Researcher: This site on a cyclophilin TM1367-like domain-containing protein from Thermofilum sets hydrophobic side chains among lysines, an arginine and acidic residues. A binder has to cover the greasy parts while satisfying the charges around them.

The target is: MPRKIEITIEKFGKQLAVLELKEAQIPLSFSNLSQLTRLVTVVKKAGPLLLINIQLPMSPEGSIASGYKTGEVLTVPSSKSLAIVTQDKDSLPLEVYKAGTVKDGLENLLKLEDGSIVTLKARIIAEEEQTV

The starting design, a 64-residue helical minibinder, is: NRRRLEEETRALVKELMREADKNEGMSEDDKSDLYQMMQLYVELATDENLEQVIRELKEEIAEQ

Modeller: All structures and binding outcomes here are computed, and none is measured. The binder's second helix lays Met37, Leu40 and Tyr41 against target Ile117, while its Asp30 and Asp33 pair with target Arg38. Its third helix helps cover target Phe12 and offers glutamates to target Lys11 and Lys14. Mutations are always in the binder, and this design is our first lead.

Researcher: Does the variant with Asp30→Leu, Leu40→Pro and Tyr41→Phe bind more tightly?

Modeller: No, less tightly, the predictions say, and it has no reliable placement. Leucine cannot keep Asp30's salt bridges to target Arg38 and Lys121, proline tends to break helices, and phenylalanine lacks the hydroxyl for bonding to target Ile117's backbone. Any could contribute.

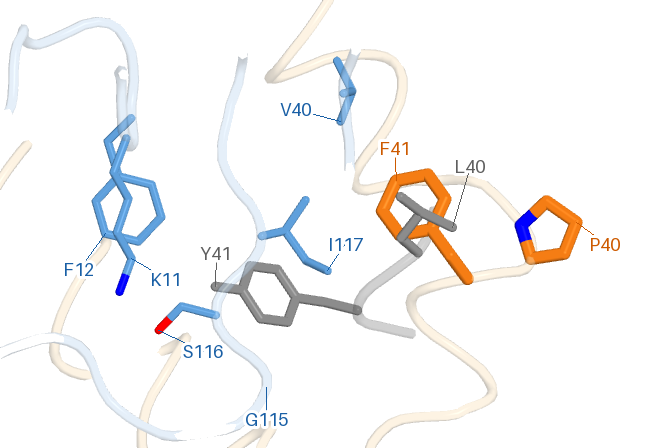
Tyr41→Phe and Leu40→Pro are overlaid on the earlier pose, with old side chains gray, new ones orange, and target residues, including Val40 and Ile117, blue. Dashes in these pictures mark polar contacts in a single prediction; the text counts only contacts that most of the models share.

Researcher: Does Glu48→Lys bring stronger binding?

Modeller: No, predicted binding roughly matches the current lead, which stays. Neither side chain at this third-helix position steadily touches the target, which may be why reversing the charge is tolerated.

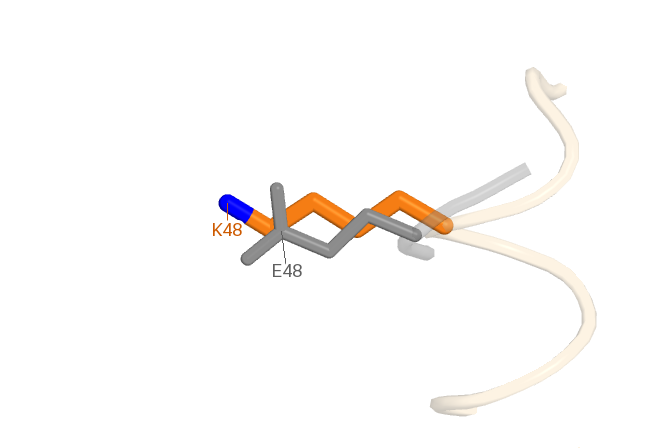
Glu48→Lys is shown with no target residue close enough to draw.

Researcher: After Asp29→Leu and Asp30→Glu, how well does it bind?

Modeller: Probably less well, by prediction. Both second-helix aspartates originally meet target Arg38. Removing one charge and lengthening the other side chain could upset that fit, but the new arrangement is uncertain.

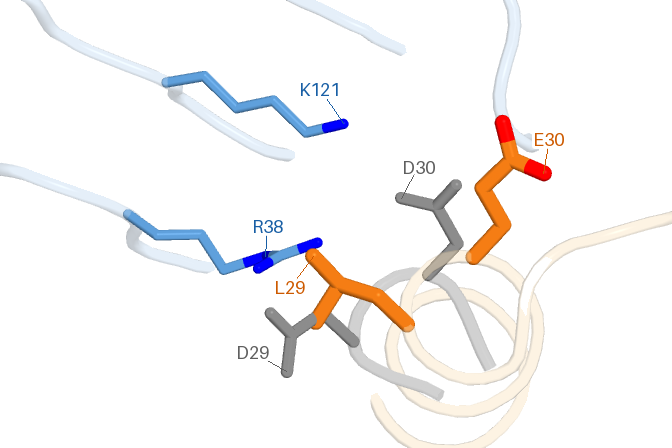
Asp29→Leu and Asp30→Glu appear with target Arg38 and Lys121.

Researcher: Should I expect Glu56→His and Glu63→Lys to leave binding intact, or change it?

Modeller: Expect a change for the worse. These third-helix glutamates pair with target Lys11 and Lys14, respectively. No dependable pose emerges, but a mostly neutral histidine and a positive lysine are plausibly poor partners for those charges.

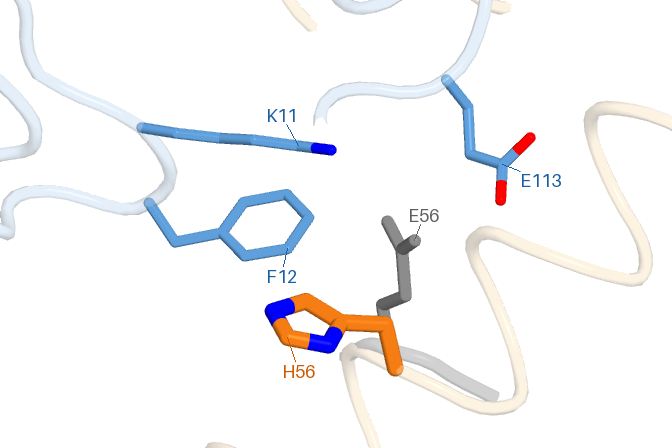
Glu56→His is overlaid on the earlier pose beside target Lys11, Phe12 and Glu113.

Researcher: Explain what Ala20→Lys and Glu24→Gln do to binding.

Modeller: They greatly enhance predicted binding, and this variant becomes the current lead. In the first helix, Ala20 has no steady contact, whereas the longer lysine hydrogen-bonds to the backbone of target Phe12. Position 24 makes no lasting contact either way. The new bond is a plausible cause, though this pair alone cannot separate the mutations.

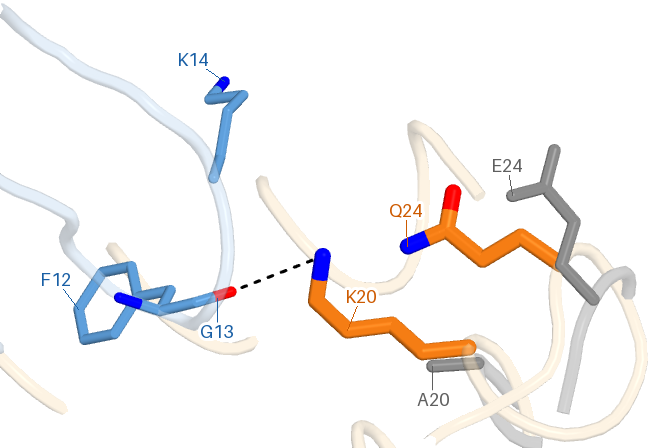
Ala20→Lys and Glu24→Gln appear with target Phe12, Gly13 and Lys14.

Researcher: Does adding Asp29→Ile, Tyr41→Asp and Glu56→Leu make it bind more tightly?

Modeller: No, far less tightly in the modelling, with no settled pose. Tyr41 lies against target Ser116 and Ile117, where a short, charged aspartate seems ill suited. The other mutations remove acids beside target Arg38 and Lys11.

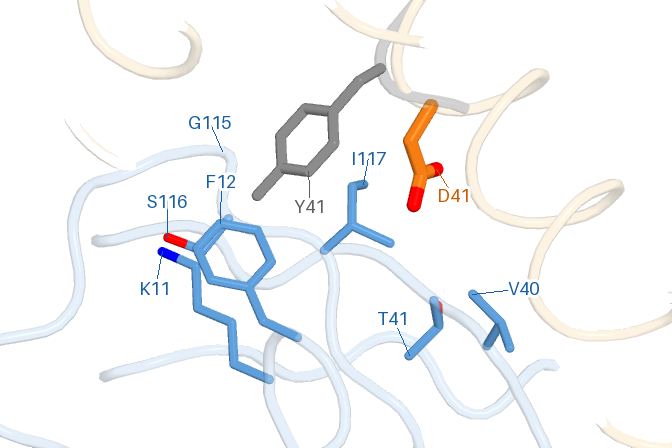
Tyr41→Asp is overlaid on the earlier pose near target Val40, Ser116 and Ile117.

Researcher: Do Leu16→Ser, Asp33→Glu and Glu60→Gln strengthen binding?

Modeller: No, computed binding weakens sharply, and the new contacts are unclear. In the current lead, Leu16 grazes target Phe12, Asp33 fits against target Arg38, Val40 and Thr119, and Glu60 pairs with target Lys14. Glutamine gives up that charge pairing, and a longer acid at 33 may fit poorly.

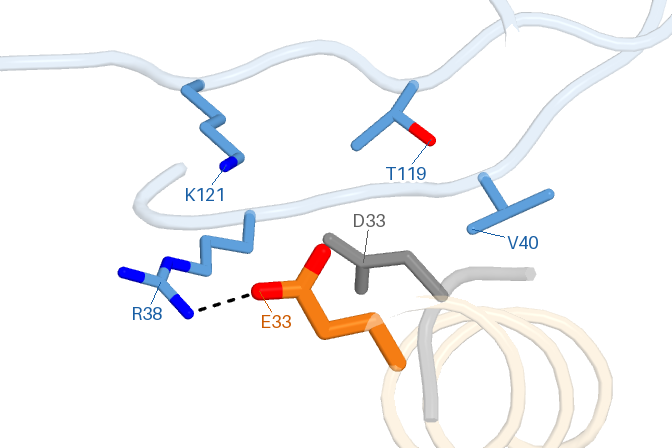
Asp33→Glu appears with target Arg38, Val40, Thr119 and Lys121.

Researcher: How well does it bind after Asp33→Glu, Tyr41→Ile and Leu57→Val?

Modeller: Much less well, according to predictions that leave its placement unresolved. Isoleucine cannot supply Tyr41's hydrogen bond, and valine may fall short of target Phe12, which Leu57 touches. Asp33→Glu again has company, so its own cost is unknown.

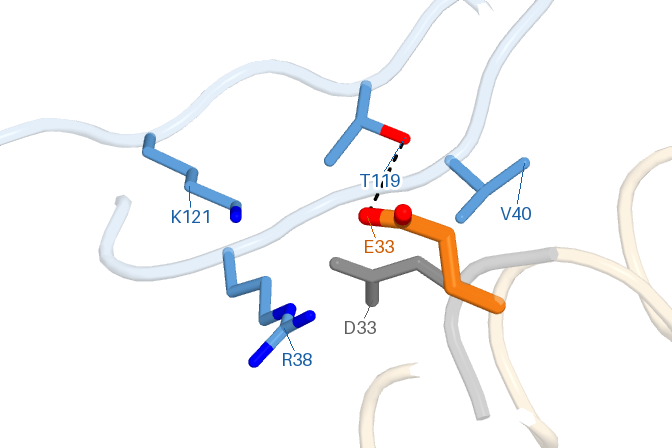
Asp33→Glu is drawn among target Arg38, Val40, Thr119 and Lys121.

Researcher: Should Gln36→Met and Glu60→Lys leave binding intact?

Modeller: Expect it to become far worse. Gln36 rests on target Val40, and Glu60 pairs with target Lys14. A lysine at 60 could turn attraction into repulsion, although there is no trustworthy pose to check.

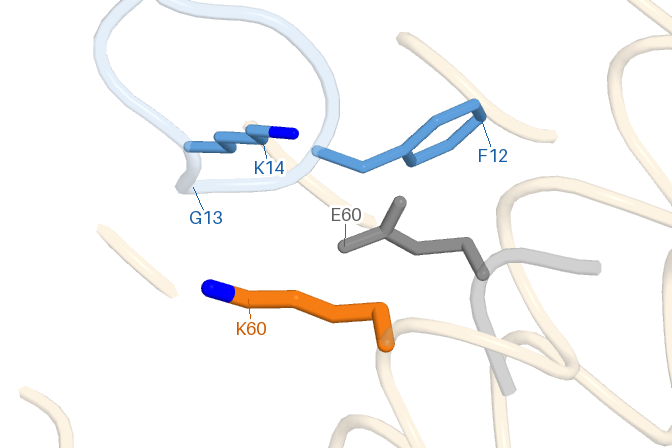
Glu60→Lys appears with target Phe12, Gly13 and Lys14.

Researcher: What do Leu34→Gly and Glu60→Asp do to binding?

Modeller: They severely impair modelled binding. Asp60 keeps the salt bridge to target Lys14 but no longer lies against target Phe12, and Gly34 only brushes that ring. Binder Glu56 loses it too. Despite new contacts from binder Val13 and Met37, the ring is probably less well covered, and glycine may also loosen the second helix.

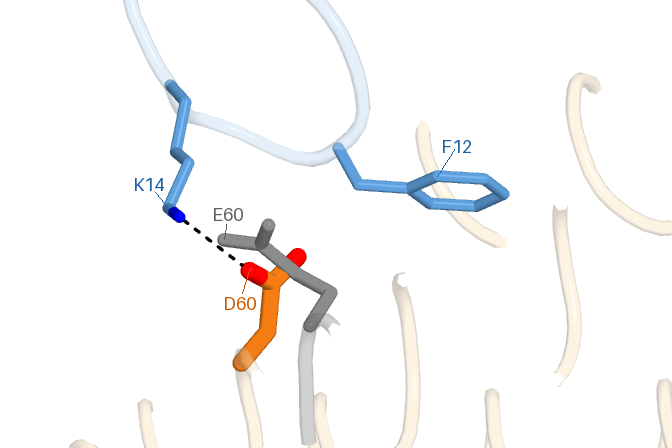
Glu60→Asp appears with target Phe12 and Lys14.

Researcher: Does the Leu44→His variant bind more tightly than the current lead?

Modeller: Yes, it is predicted to bind far more tightly, and it takes over as the lead. Neither residue at this second-helix position holds a steady target contact. Binder Val53 now meets target Phe12, perhaps through a shift between helices, but the contacts do not readily explain so large a gain.

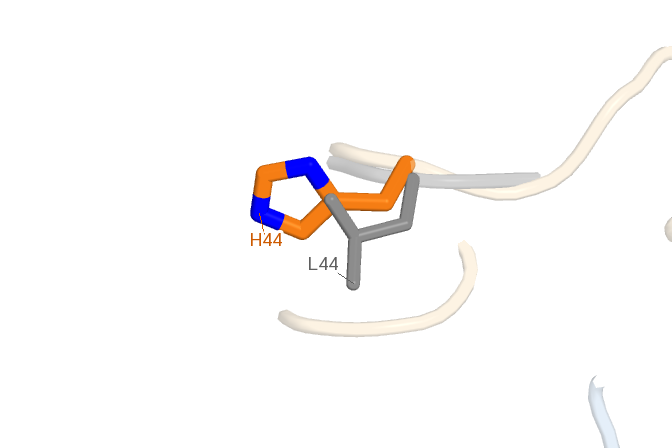
Leu44→His is shown with no target residue within drawing range.

Researcher: Do Met17→Ile, Met26→Leu and Ala45→Gly bring stronger binding?

Modeller: Yes, stronger binding is predicted, and all three carry forward. Position 17 is in the first helix and the others are in loops, none steadily touching the target before or after. Binder Asn49 gains a hydrogen bond to target Asp114's backbone, and binder Glu56 is no longer close to the like-charged target Glu113. That suggests an indirect adjustment, attributable to no single mutation.

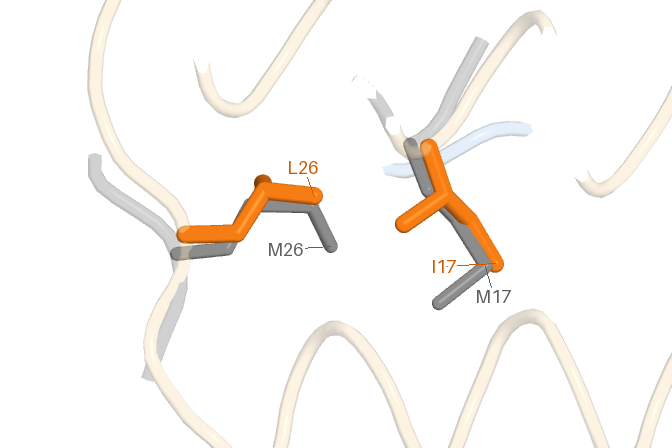
Met17→Ile and Met26→Leu are shown with no target residue near enough to include.

Researcher: After Asp30→Glu, Tyr35→Arg and Gln52→Arg, how well does it bind?

Modeller: About as well in the predictions, so the current lead stays. Glu30 loses the aspartate's salt bridges and only skims target Arg38, suggesting those bridges are dispensable or compensated here. Position 35 stays off the interface, and Arg52 rests on target Glu113 as the glutamine does.

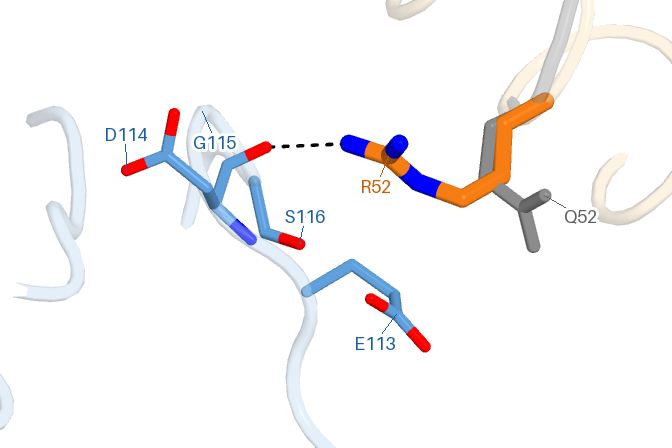
Gln52→Arg appears with target Glu113, Asp114, Gly115 and Ser116.

Researcher: Should I expect Asp29→Ile, Glu56→Lys and Leu57→Tyr to change binding?

Modeller: Yes, expect a large change for the worse, with no clear docking position. Lys56 would face target Lys11 in place of a salt bridge, tyrosine may crowd target Phe12 where leucine fits, and Ile29 removes an acid beside target Arg38.

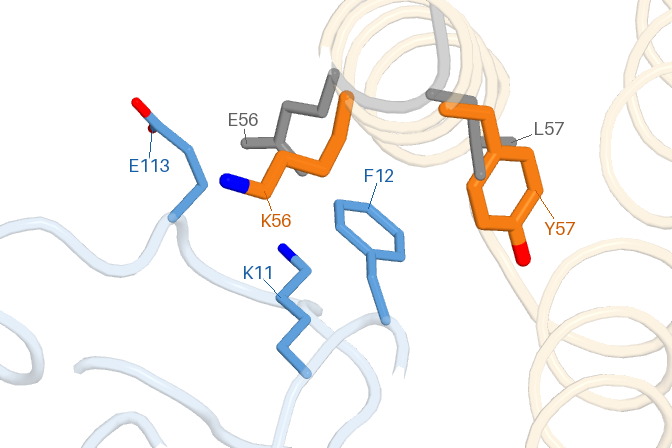
Glu56→Lys and Leu57→Tyr are overlaid on the earlier pose beside target Lys11, Phe12 and Glu113.

Researcher: Explain the effect of Leu16→Phe, Tyr41→Ile and Glu63→His.

Modeller: They impair predicted binding. Phe16 touches target Phe12, as the leucine does. Ile41 still meets target Ile117 but loses the backbone hydrogen bond and the contact with target Ser116, while His63 gives up the salt bridge to target Lys14. Those lost polar interactions may account for the decline.

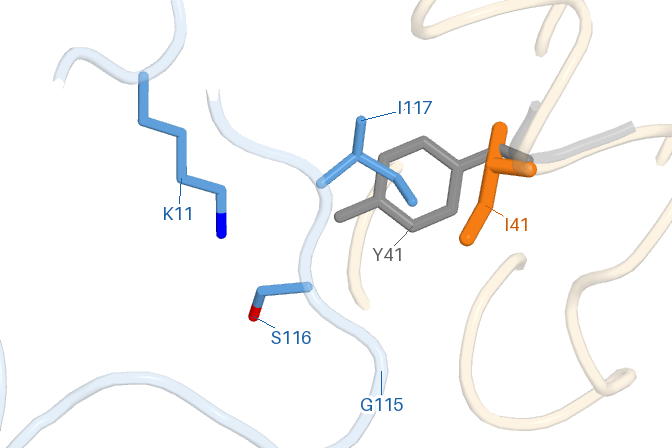
Tyr41→Ile appears with target Lys11, Gly115, Ser116 and Ile117.

Researcher: Does the Gln24→Glu variant bind more tightly?

Modeller: No, about as tightly by computation, and the current lead keeps Gln24. Neither residue steadily contacts the target. Since this undoes half of the earlier pair without evident cost, Lys20 probably supplies that gain.

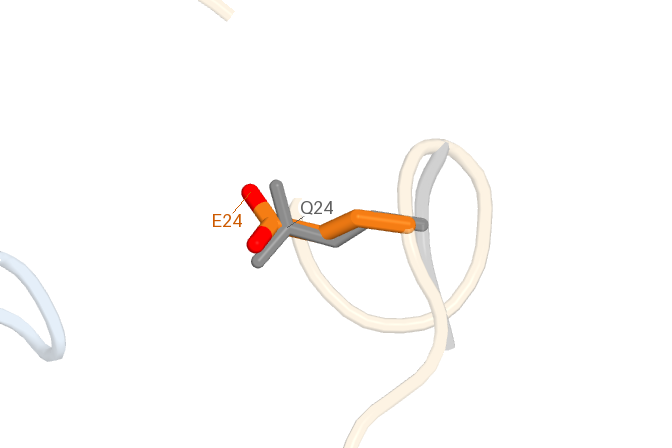
Gln24→Glu is shown with no target residue close enough to draw.

Researcher: Do Asp30→Tyr, Met37→Tyr and Asn49→Leu give stronger binding?

Modeller: No, predicted binding weakens greatly, and the pose is uncertain. Flexible Met37 touches both target Phe12 and Ile117, where a rigid ring may not fit. The other mutations remove Asp30's charge and the amide that bonds to target Asp114's backbone.

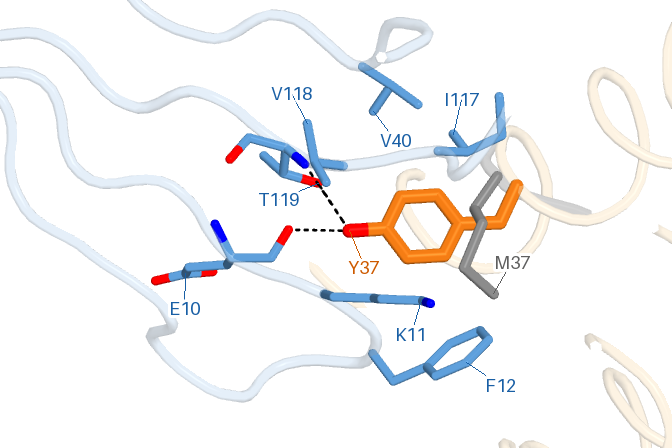
Met37→Tyr appears with target residues including Phe12, Val40 and Ile117.

Researcher: After Ile17→Met, Asp29→Glu and Ser32→Gln, how well does it bind?

Modeller: It is expected to bind about as well, so the current lead stands. Glu29 keeps both the negative charge and the contact with target Arg38, while positions 17 and 32 remain without steady contacts.

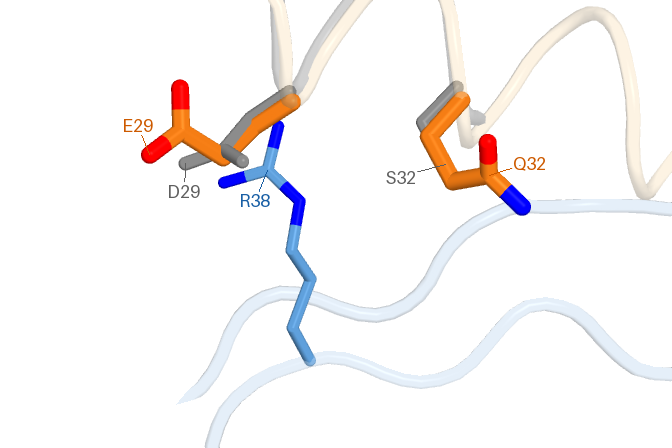
Asp29→Glu and Ser32→Gln appear with target Arg38.

Researcher: Which design is best overall?

Modeller: The one carrying Met17→Ile, Ala20→Lys, Glu24→Gln, Met26→Leu, Leu44→His and Ala45→Gly. It is predicted to bind far better than the start, with a confidently modelled interface.

Its sequence is: NRRRLEEETRALVKELIREKDKNQGLSEDDKSDLYQMMQLYVEHGTDENLEQVIRELKEEIAEQ

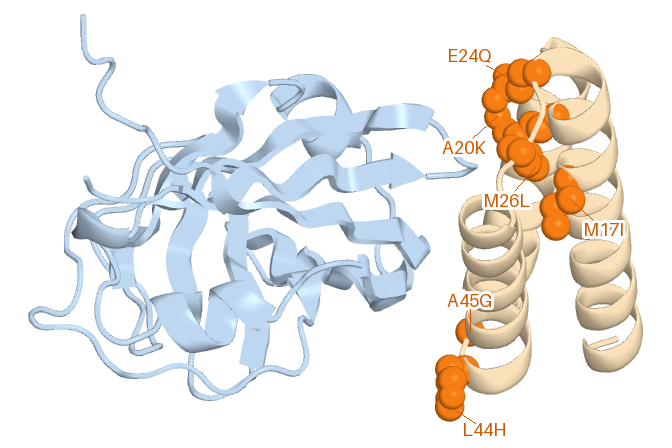
The final complex shows the target in pale blue, the binder in pale orange, and side chains that differ from the start as orange spheres.

Researcher: What does this target want from a binder?

Modeller: The predictions favor a hydrophobic center edged with acids. Binder Leu16, Leu34, Met37, Val53 and Leu57 surround target Phe12, while binder Leu40 and Tyr41 cover the patch around target Val40 and Ile117. Acids at binder positions 29, 30 and 33 face target Arg38, and glutamates at 56, 60 and 63 pair with target Lys11 and Lys14.

They also favor side chains that hydrogen-bond to the target's backbone, namely binder Lys20, Tyr41 and Asn49, along with His44, whose benefit appears indirect. They disfavor positive charges facing the target's lysines, smaller side chains around target Phe12, replacing binder Tyr41, and proline or glycine within the second helix. Those warnings come from combined mutations, so each individual cost remains an inference.